# A nanobody against a DUF2087 domain protein from Proteinivorax

The starting design was a 124-residue nanobody (VHH) that set all three CDR loops against a mostly helical surface of its target, a DUF2087 domain-containing protein from Proteinivorax. Every structure and binding outcome here came from computational prediction, not from measurement.

Target sequence: MNEIFETTQAQQEKIIKNYFEENEKLKLKQMPAKQKRKAVILKRIAEEFNPDSKYTEKEVNDLIENIYPDYVTIRRYLIEFGFMERTKDGSKYWIKR

Starting nanobody: QVKLEESGGGSVQTGGSLRLTCAASGRTFIIAIMGWFRQAPGKEREFVSGIDVDDGSTGYADSVKGRFTISRDNAKNTVDLQMNSLKPEDTAIYYCAAILLIDLLGGRGQYDYWGQGTQVTVSS

Predicted complex (target, then binder):
């Protein structure tokens, strides 16, 4: 098991390097097709949120839009993959601890 | 969220074979690792085998290496455990379990979802 976790950490770094632009701001080049790669880019995007804050949907959208144009897909994935939670009415979003 | 259902348990004699299947349903795209654990009466639950559903990497407990084979079918969202050369000490309840992508990537080895278990009994 330890080797799987160590390999996974190295894979994360490589995927981040391949899918994000290296500049002043975090930009996602393209959406990965494979689920593990999706989860890696989502984890990196989730790190841009303050874990102690709650956000409106618009605040989430605006933050993600600076990273990738299809913020609706990223927002949905952040919930579906378990990085974020929200109220049933969508009024508040927060990072899942 | 995710449901795991085991099947294929039963009774066999020493030296026999059984094939267990774990079917995952619900939000299966969030699963990173599927694995098998077992628990004999009065003992702690122990790891048997696991597989990374993305790249197919496998792991086995020393006690089952060479006798058990784990395999996956991503189209069916199933994982099988082929158990050969069974011994009385393999008698246990076998549980399917899953680690989610978020936990694997976060460096956590906790299994998030568990099946109900299936009995395997190996007689002398």
């Amino acid at each position: 098991m330890n080797e799987i976790f160590e390999t996974t950490q190295a894979q994360q770094e490589k995927i981040i390097k391949n899918y994000f632009e290296e500049n002043e701001k975090l930009k996602l080049k393209q959406m990965p097709a494979k689920q593990k790669r999706k989860a890696v880019i989502l984890k990196r995007i989730a790190e841009e949120f303050n874990p102690d804050s709650k956000y409106t949907e618009k605040e989430v959208n605006d933050l993600i839009e600076n990273i990738y144009p299809d913020y609706v897909t990223i927002r949905r994935y952040l919930i579906e993959f378990g990085f974020m939670e929200r109220t049933k009415d969508g009024s508040k979003y927060w990072i899942k601890r | 969220q995710v449901k795991l259902e085991e099947s294929g348990g039963g009774s066999v004699q020493t030296g026999g074979s059984l094939r267990l299947t774990c079917a995952a349903s619900g939000r299966t795209f969030i699963i990173a690792i599927m694995g098998w654990f077992r628990q004999a009466p009065g003992k702690e639950r122990e790891f048997v085998s696991g597989i990374d559903v993305d790249d197919g990497s496998t792991g086995y407990a020393d006690s089952v290496k060479g006798r058990f084979t784990i395999s996956r079918d991503n189209a069916k969202n199933t994982v099988d455990l082929q158990m050969n050369s069974l011994k009385p000490e393999d008698t246990a309840i076998y549980y399917c379990a899953a680690i989610l992508l978020i936990d694997l990537l976060g460096g956590r080895g906790q299994y998030d979802y568990w099946g109900q278990g299936t009995q395997v009994t190996v007689s002398s």

Numbering runs sequentially along each chain and follows no antibody scheme.

CDR3 supplied a hydrophobic cluster. Its L101 and L105 lay against the target helix spanning Q35 to K43, I102 covered target G82 and F83, and L104 met target F5 and T8. In CDR1, R27, F29 and I30 gathered around target E80 and F81, while D52 of CDR2 formed a salt bridge with target K36. Each variant was made from the running best, initially this design.

## CDR3 and the target helices

L105W enlarged a leucine that touched target Q12, A39, V40 and K43 and hydrogen-bonded through its backbone to Q9 and Q12. Predicted binding under this change was severely impaired. The tryptophan reached target K36 but lost K43 and the backbone bonds, suggesting that its ring was too bulky to let the loop sit closely.

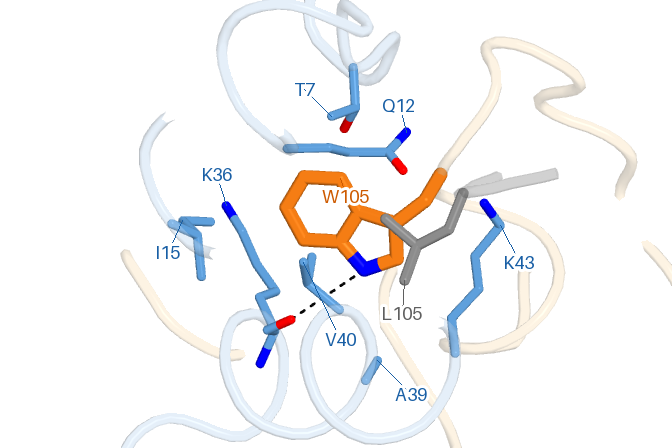
L105W near target T7, Q12, I15, K36, A39, V40 and K43, with the old side chain gray, the new one orange and target residues blue. The close-ups each come from a single predicted structure, whose polar contacts are dashed; the text goes by what most predictions agree on, which may be fewer bonds.

I99L+G106L changed an isoleucine with no steady contact and a glycine that grazed target K43. The pair pushed predicted binding upward and became the running best. L99 now rested on target F5 and L106 on target K43. Either may have helped by burying more nonpolar surface, which even lysine offers along its stem.

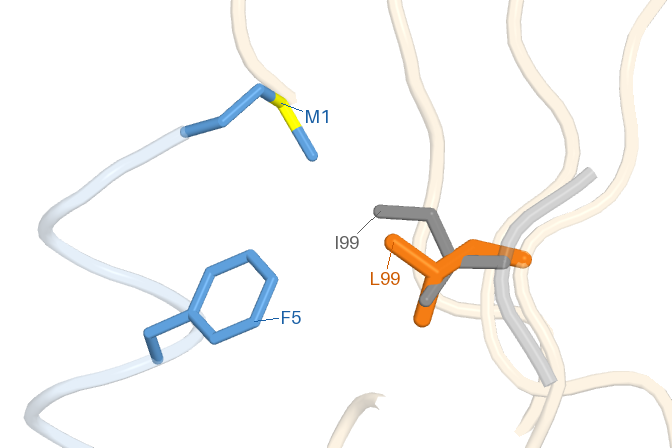
I99L beside target M1 and F5.

D54E+L105G lengthened an aspartate lying against target K36 and removed the side chain covering target A39 and V40. This variant was predicted to bind far less strongly than the running best. No reliable pose emerged. Lost packing and a floppier CDR3 are plausible causes, although the two changes were not separated.

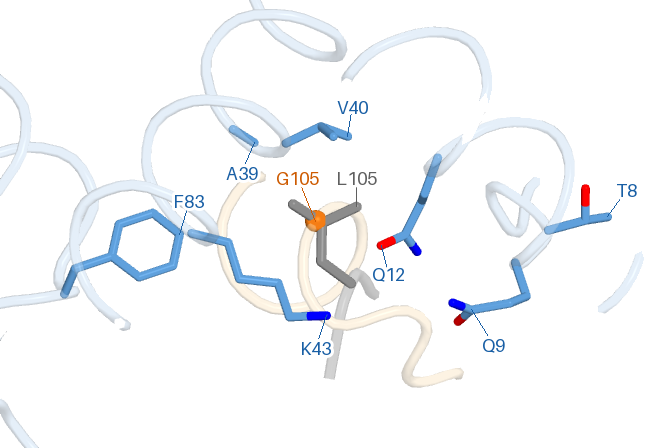
L105G among target T8, Q9, Q12, A39, V40, K43 and F83.

## Around target F81 and F83

L101I+I102N altered the leucine contacting target Q35, K36, A39 and F81, and the isoleucine over target G82 and F83. Modelled binding was greatly impaired. The nanobody adopted a different pose in which neither new residue held a contact. Branching nearer the backbone at 101, polarity at 102, or both probably spoiled the hydrophobic fit.

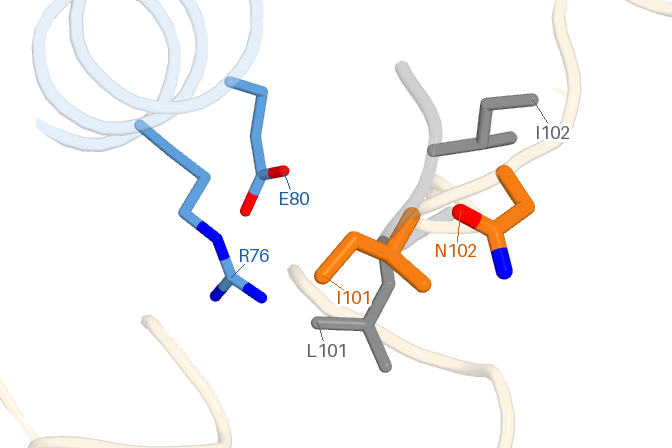
L101I+I102N with target R76 and E80, the old binder superimposed on the new pose.

I33K+I102V put a charge where the binder touched target M1 and trimmed the residue over target G82 and F83. Together they drove predicted binding sharply downward. With no trustworthy pose to inspect, one can only infer that lysine suited a nonpolar contact poorly, or that valine left a gap.

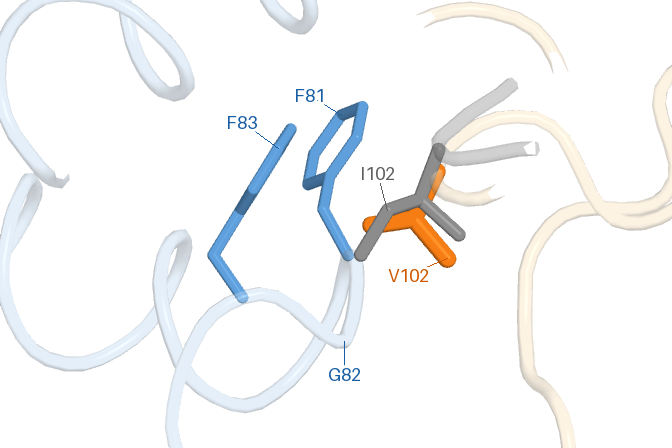
I102V beside target F81, G82 and F83.

I30H replaced an isoleucine that, in the running best, only brushed target E80 and F81. The variant was computed to bind much more weakly. Histidine packed against both residues and hydrogen-bonded to the E80 backbone, but binder F29 lost target E80 and binder L105 lost its bond to target Q9. The local gain apparently came at the expense of the wider fit.

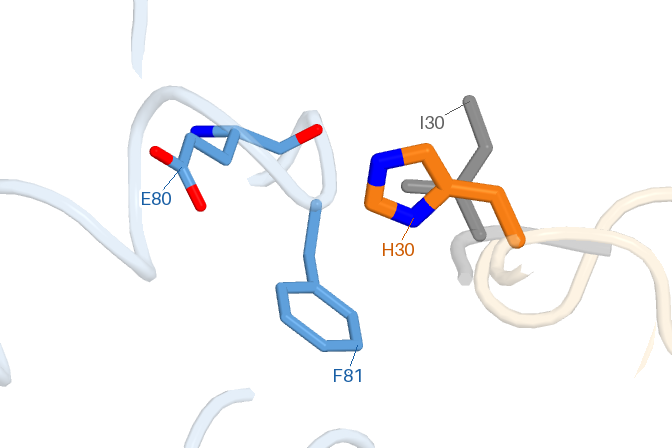
I30H next to target E80 and F81.

D103N neutralized a CDR3 aspartate that lightly touched target F5. Predicted binding was improved, and the change was carried forward. The asparagine still only skimmed F5, while binder I30 settled onto target F81. These contacts explain little, though shedding a charge beside a hydrophobic interface may have lowered the cost of displacing water.

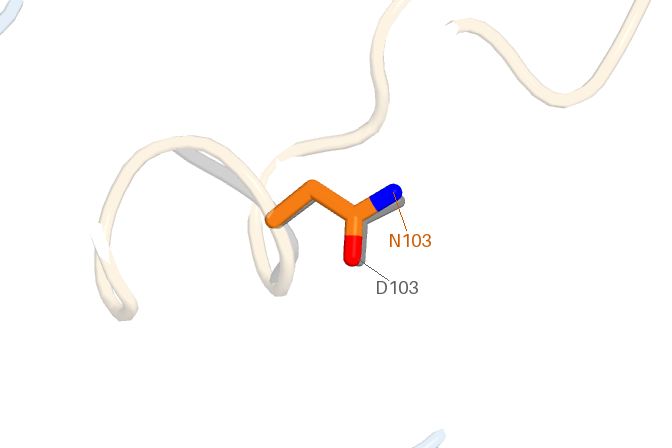
D103N, with no target residue near enough to be drawn.

I102W+L106D enlarged the residue over target G82 and F83 and swapped the leucine on target K43 for an acid. This pushed computed binding far downward. D106 formed a salt bridge with K43, but W102 made only glancing contact with target F81 and G82, and binder F29 and I30 each lost packing. The tryptophan may not have fitted, and the new charge pair was not enough to rescue the variant.

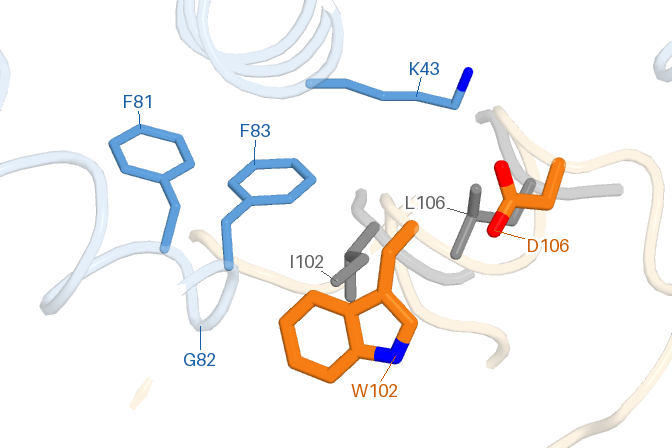
I102W+L106D with target K43, F81, G82 and F83.

## CDR2, target K36 and the neighboring loops

I30K+D52Y changed the isoleucine on target F81 and the aspartate that touched target I4 and paired with K36. The variant was expected to bind far less strongly than the running best. It could not be placed with confidence. Tyrosine cannot keep the salt bridge, and lysine is costly to bury, so either could have been responsible.

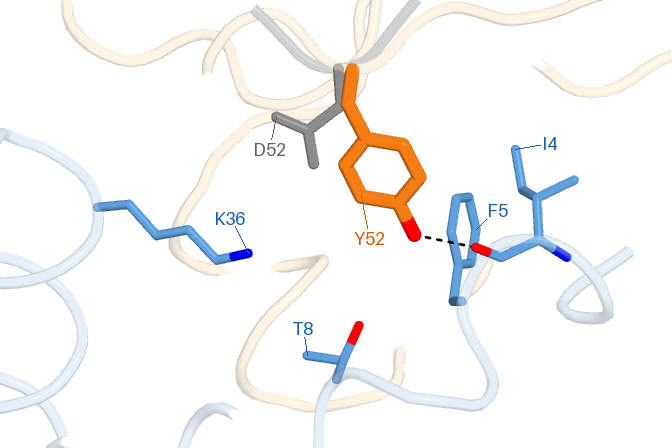
D52Y near target I4, F5, T8 and K36.

D54E+D55E lengthened two acids, the first resting on target K36 and the second just reaching target Q11 and K36. Modelled binding was improved, making this the running best. E54 packed against target K34 and Q35 and hydrogen-bonded to the backbone of Q35 and K36, while E55 formed a salt bridge with K36. Binder L104 also gained a backbone bond to target Q9. Extra reach probably brought the same charges to better positions. In hindsight, this makes L105G the likelier culprit in D54E+L105G.

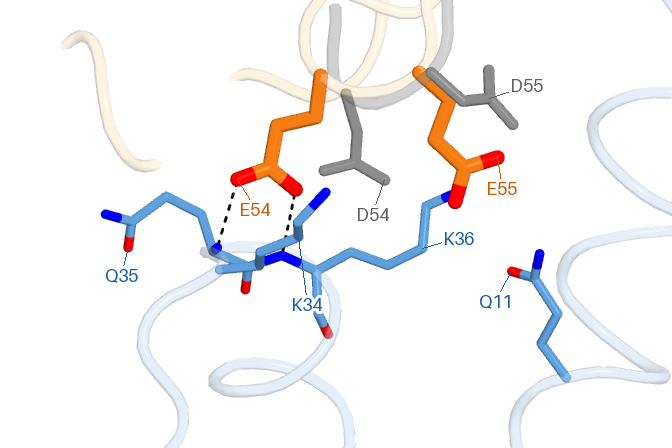
D54E+D55E with target Q11, K34, Q35 and K36.

I102E+N103D placed an acid over target G82 and F83 and restored the aspartate at the edge of target F5. Predicted binding fell steeply. The pose changed, and neither residue kept a steady contact. Since D103 had been compatible with the original pose, a charge at the hydrophobic 102 site was probably the larger problem.

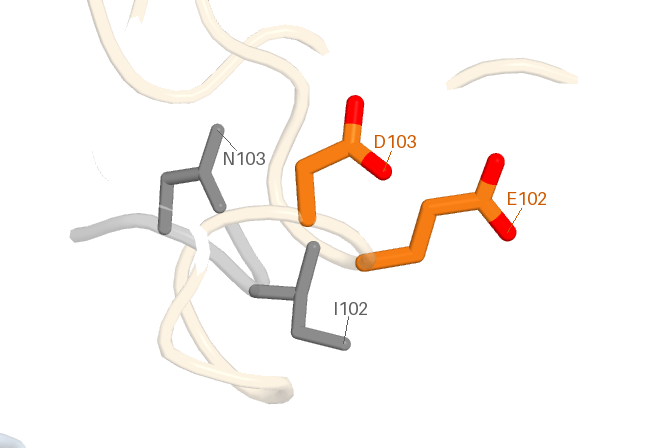
I102E+N103D, the old binder superimposed on the new pose, with no target residue close enough to be drawn.

E55K+I102L reversed a charge paired with target K36 and reshaped the residue over target G82 and F83. This variant was predicted to bind much less strongly than the running best. K55 sat close to target K36, where repulsion would be expected, and L102 kept F83 but lost G82. Both effects may have contributed.

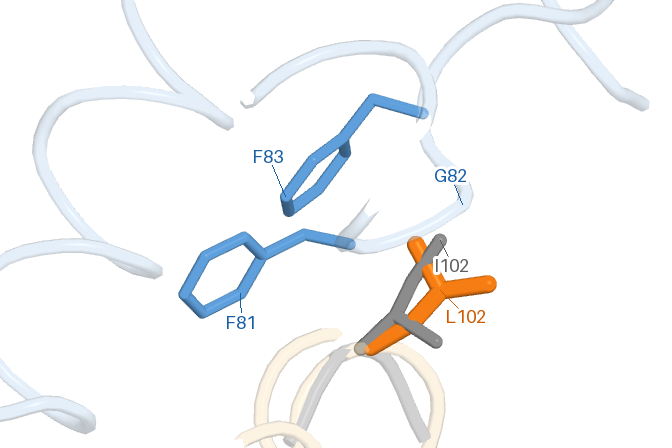
I102L beside target F81, G82 and F83.

## The flanks at target F5 and E80

Y111D replaced a CDR3 tyrosine that scarcely met target M1. Computed binding was impaired. The aspartate found no steady partner, and target I4 traded its contact with binder S57 for one with binder I33. Such small rearrangements do not clearly explain the loss.

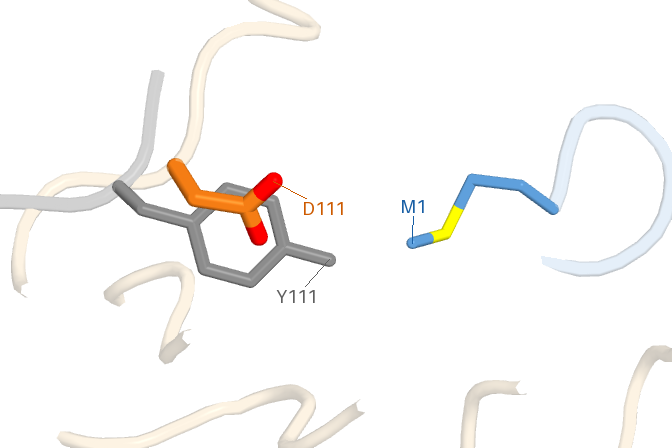
Y111D near target M1.

L104A+L106N shortened the leucine on target F5 and T8, whose backbone bonded to Q9, and made the residue on target K43 polar. The pair pushed predicted binding downward. A104 retained only F5, and binder L99 lost its own contact with that ring. N106 hydrogen-bonded to K43, which seemingly did not repay the lost packing.

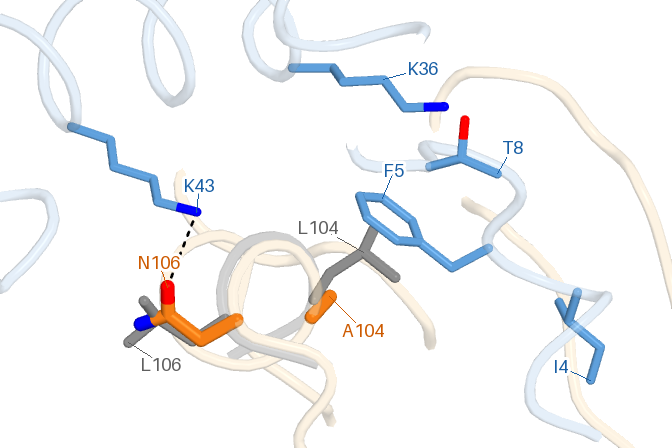
L104A+L106N with target I4, F5, T8, K36 and K43.

R27K+F29M changed an arginine by then only grazing target E80 and the phenylalanine lying against target Q35, E80 and F81. The variant was modelled as binding far more weakly than the running best. K27 held no contact, M29 merely brushed target E80 and K96, and CDR3 lost its backbone bonds to target Q9. A flexible methionine was probably a poor substitute for the flat ring.

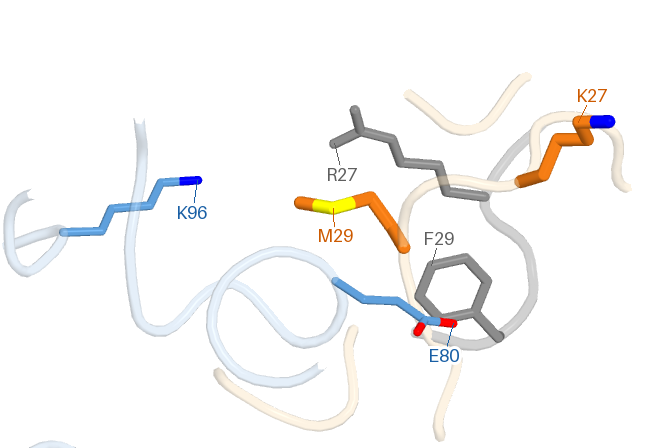
R27K+F29M with target E80 and K96, the old binder superimposed on the new pose.

F29Y+L104I added a hydroxyl to that same ring and moved the branch point of the residue on target F5 and T8. Predicted binding was badly impaired. Y29 kept the old contacts and hydrogen-bonded to target E80, but the pose shifted and I104 lost target T8 and Q9. Either the new bond or the altered branching could have displaced the loops.

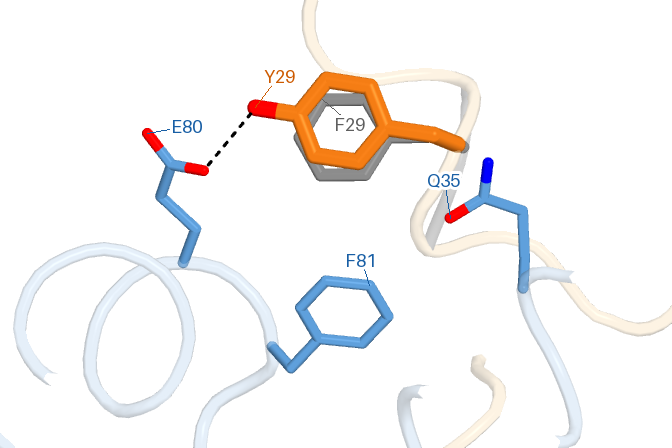
F29Y with target Q35, E80 and F81.

## The interface as a whole

The best design overall carried D54E+D55E+I99L+D103N+G106L. It was predicted to bind far better than the starting design, with a confidently modelled interface.

Final nanobody: QVKLEESGGGSVQTGGSLRLTCAASGRTFIIAIMGWFRQAPGKEREFVSGIDVEEGSTGYADSVKGRFTISRDNAKNTVDLQMNSLKPEDTAIYYCAALLLINLLLGRGQYDYWGQGTQVTVSS

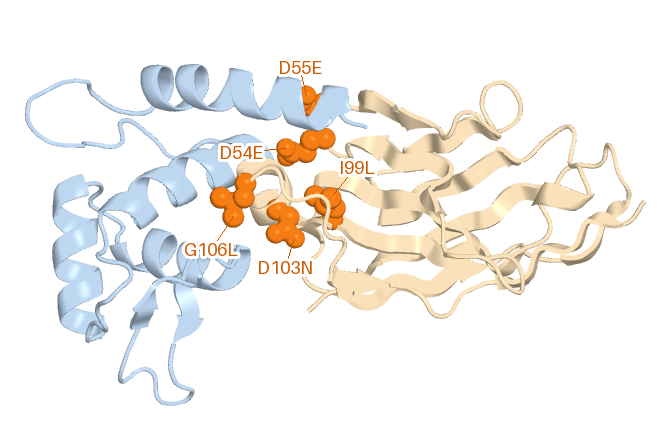
The final complex, with the target pale blue, the binder pale orange and side chains that differ from the start as orange spheres.

The predictions favor a closely fitted hydrophobic CDR3: L101 and L105 against the target helix around A39, I102 over target G82 and F83, and L104 on target F5 and T8. Binder F29 and I30 complete the cover of target F81. Every variant that altered one of these residues fared worse, even with conservative replacements, although most carried a second change.

Around that core, the predictions favor the leucine pair at binder 99 and 106, reaching target F5 and K43, a neutral asparagine at 103, and keeping Y111. They also favor an acidic CDR2, with D52 and E55 pairing with target K36 and E54 reaching the adjacent backbone. They argue against tryptophan in the CDR3 core, charges on hydrophobic contacts, a positive residue facing target K36, and trading established packing for an isolated hydrogen bond or salt bridge.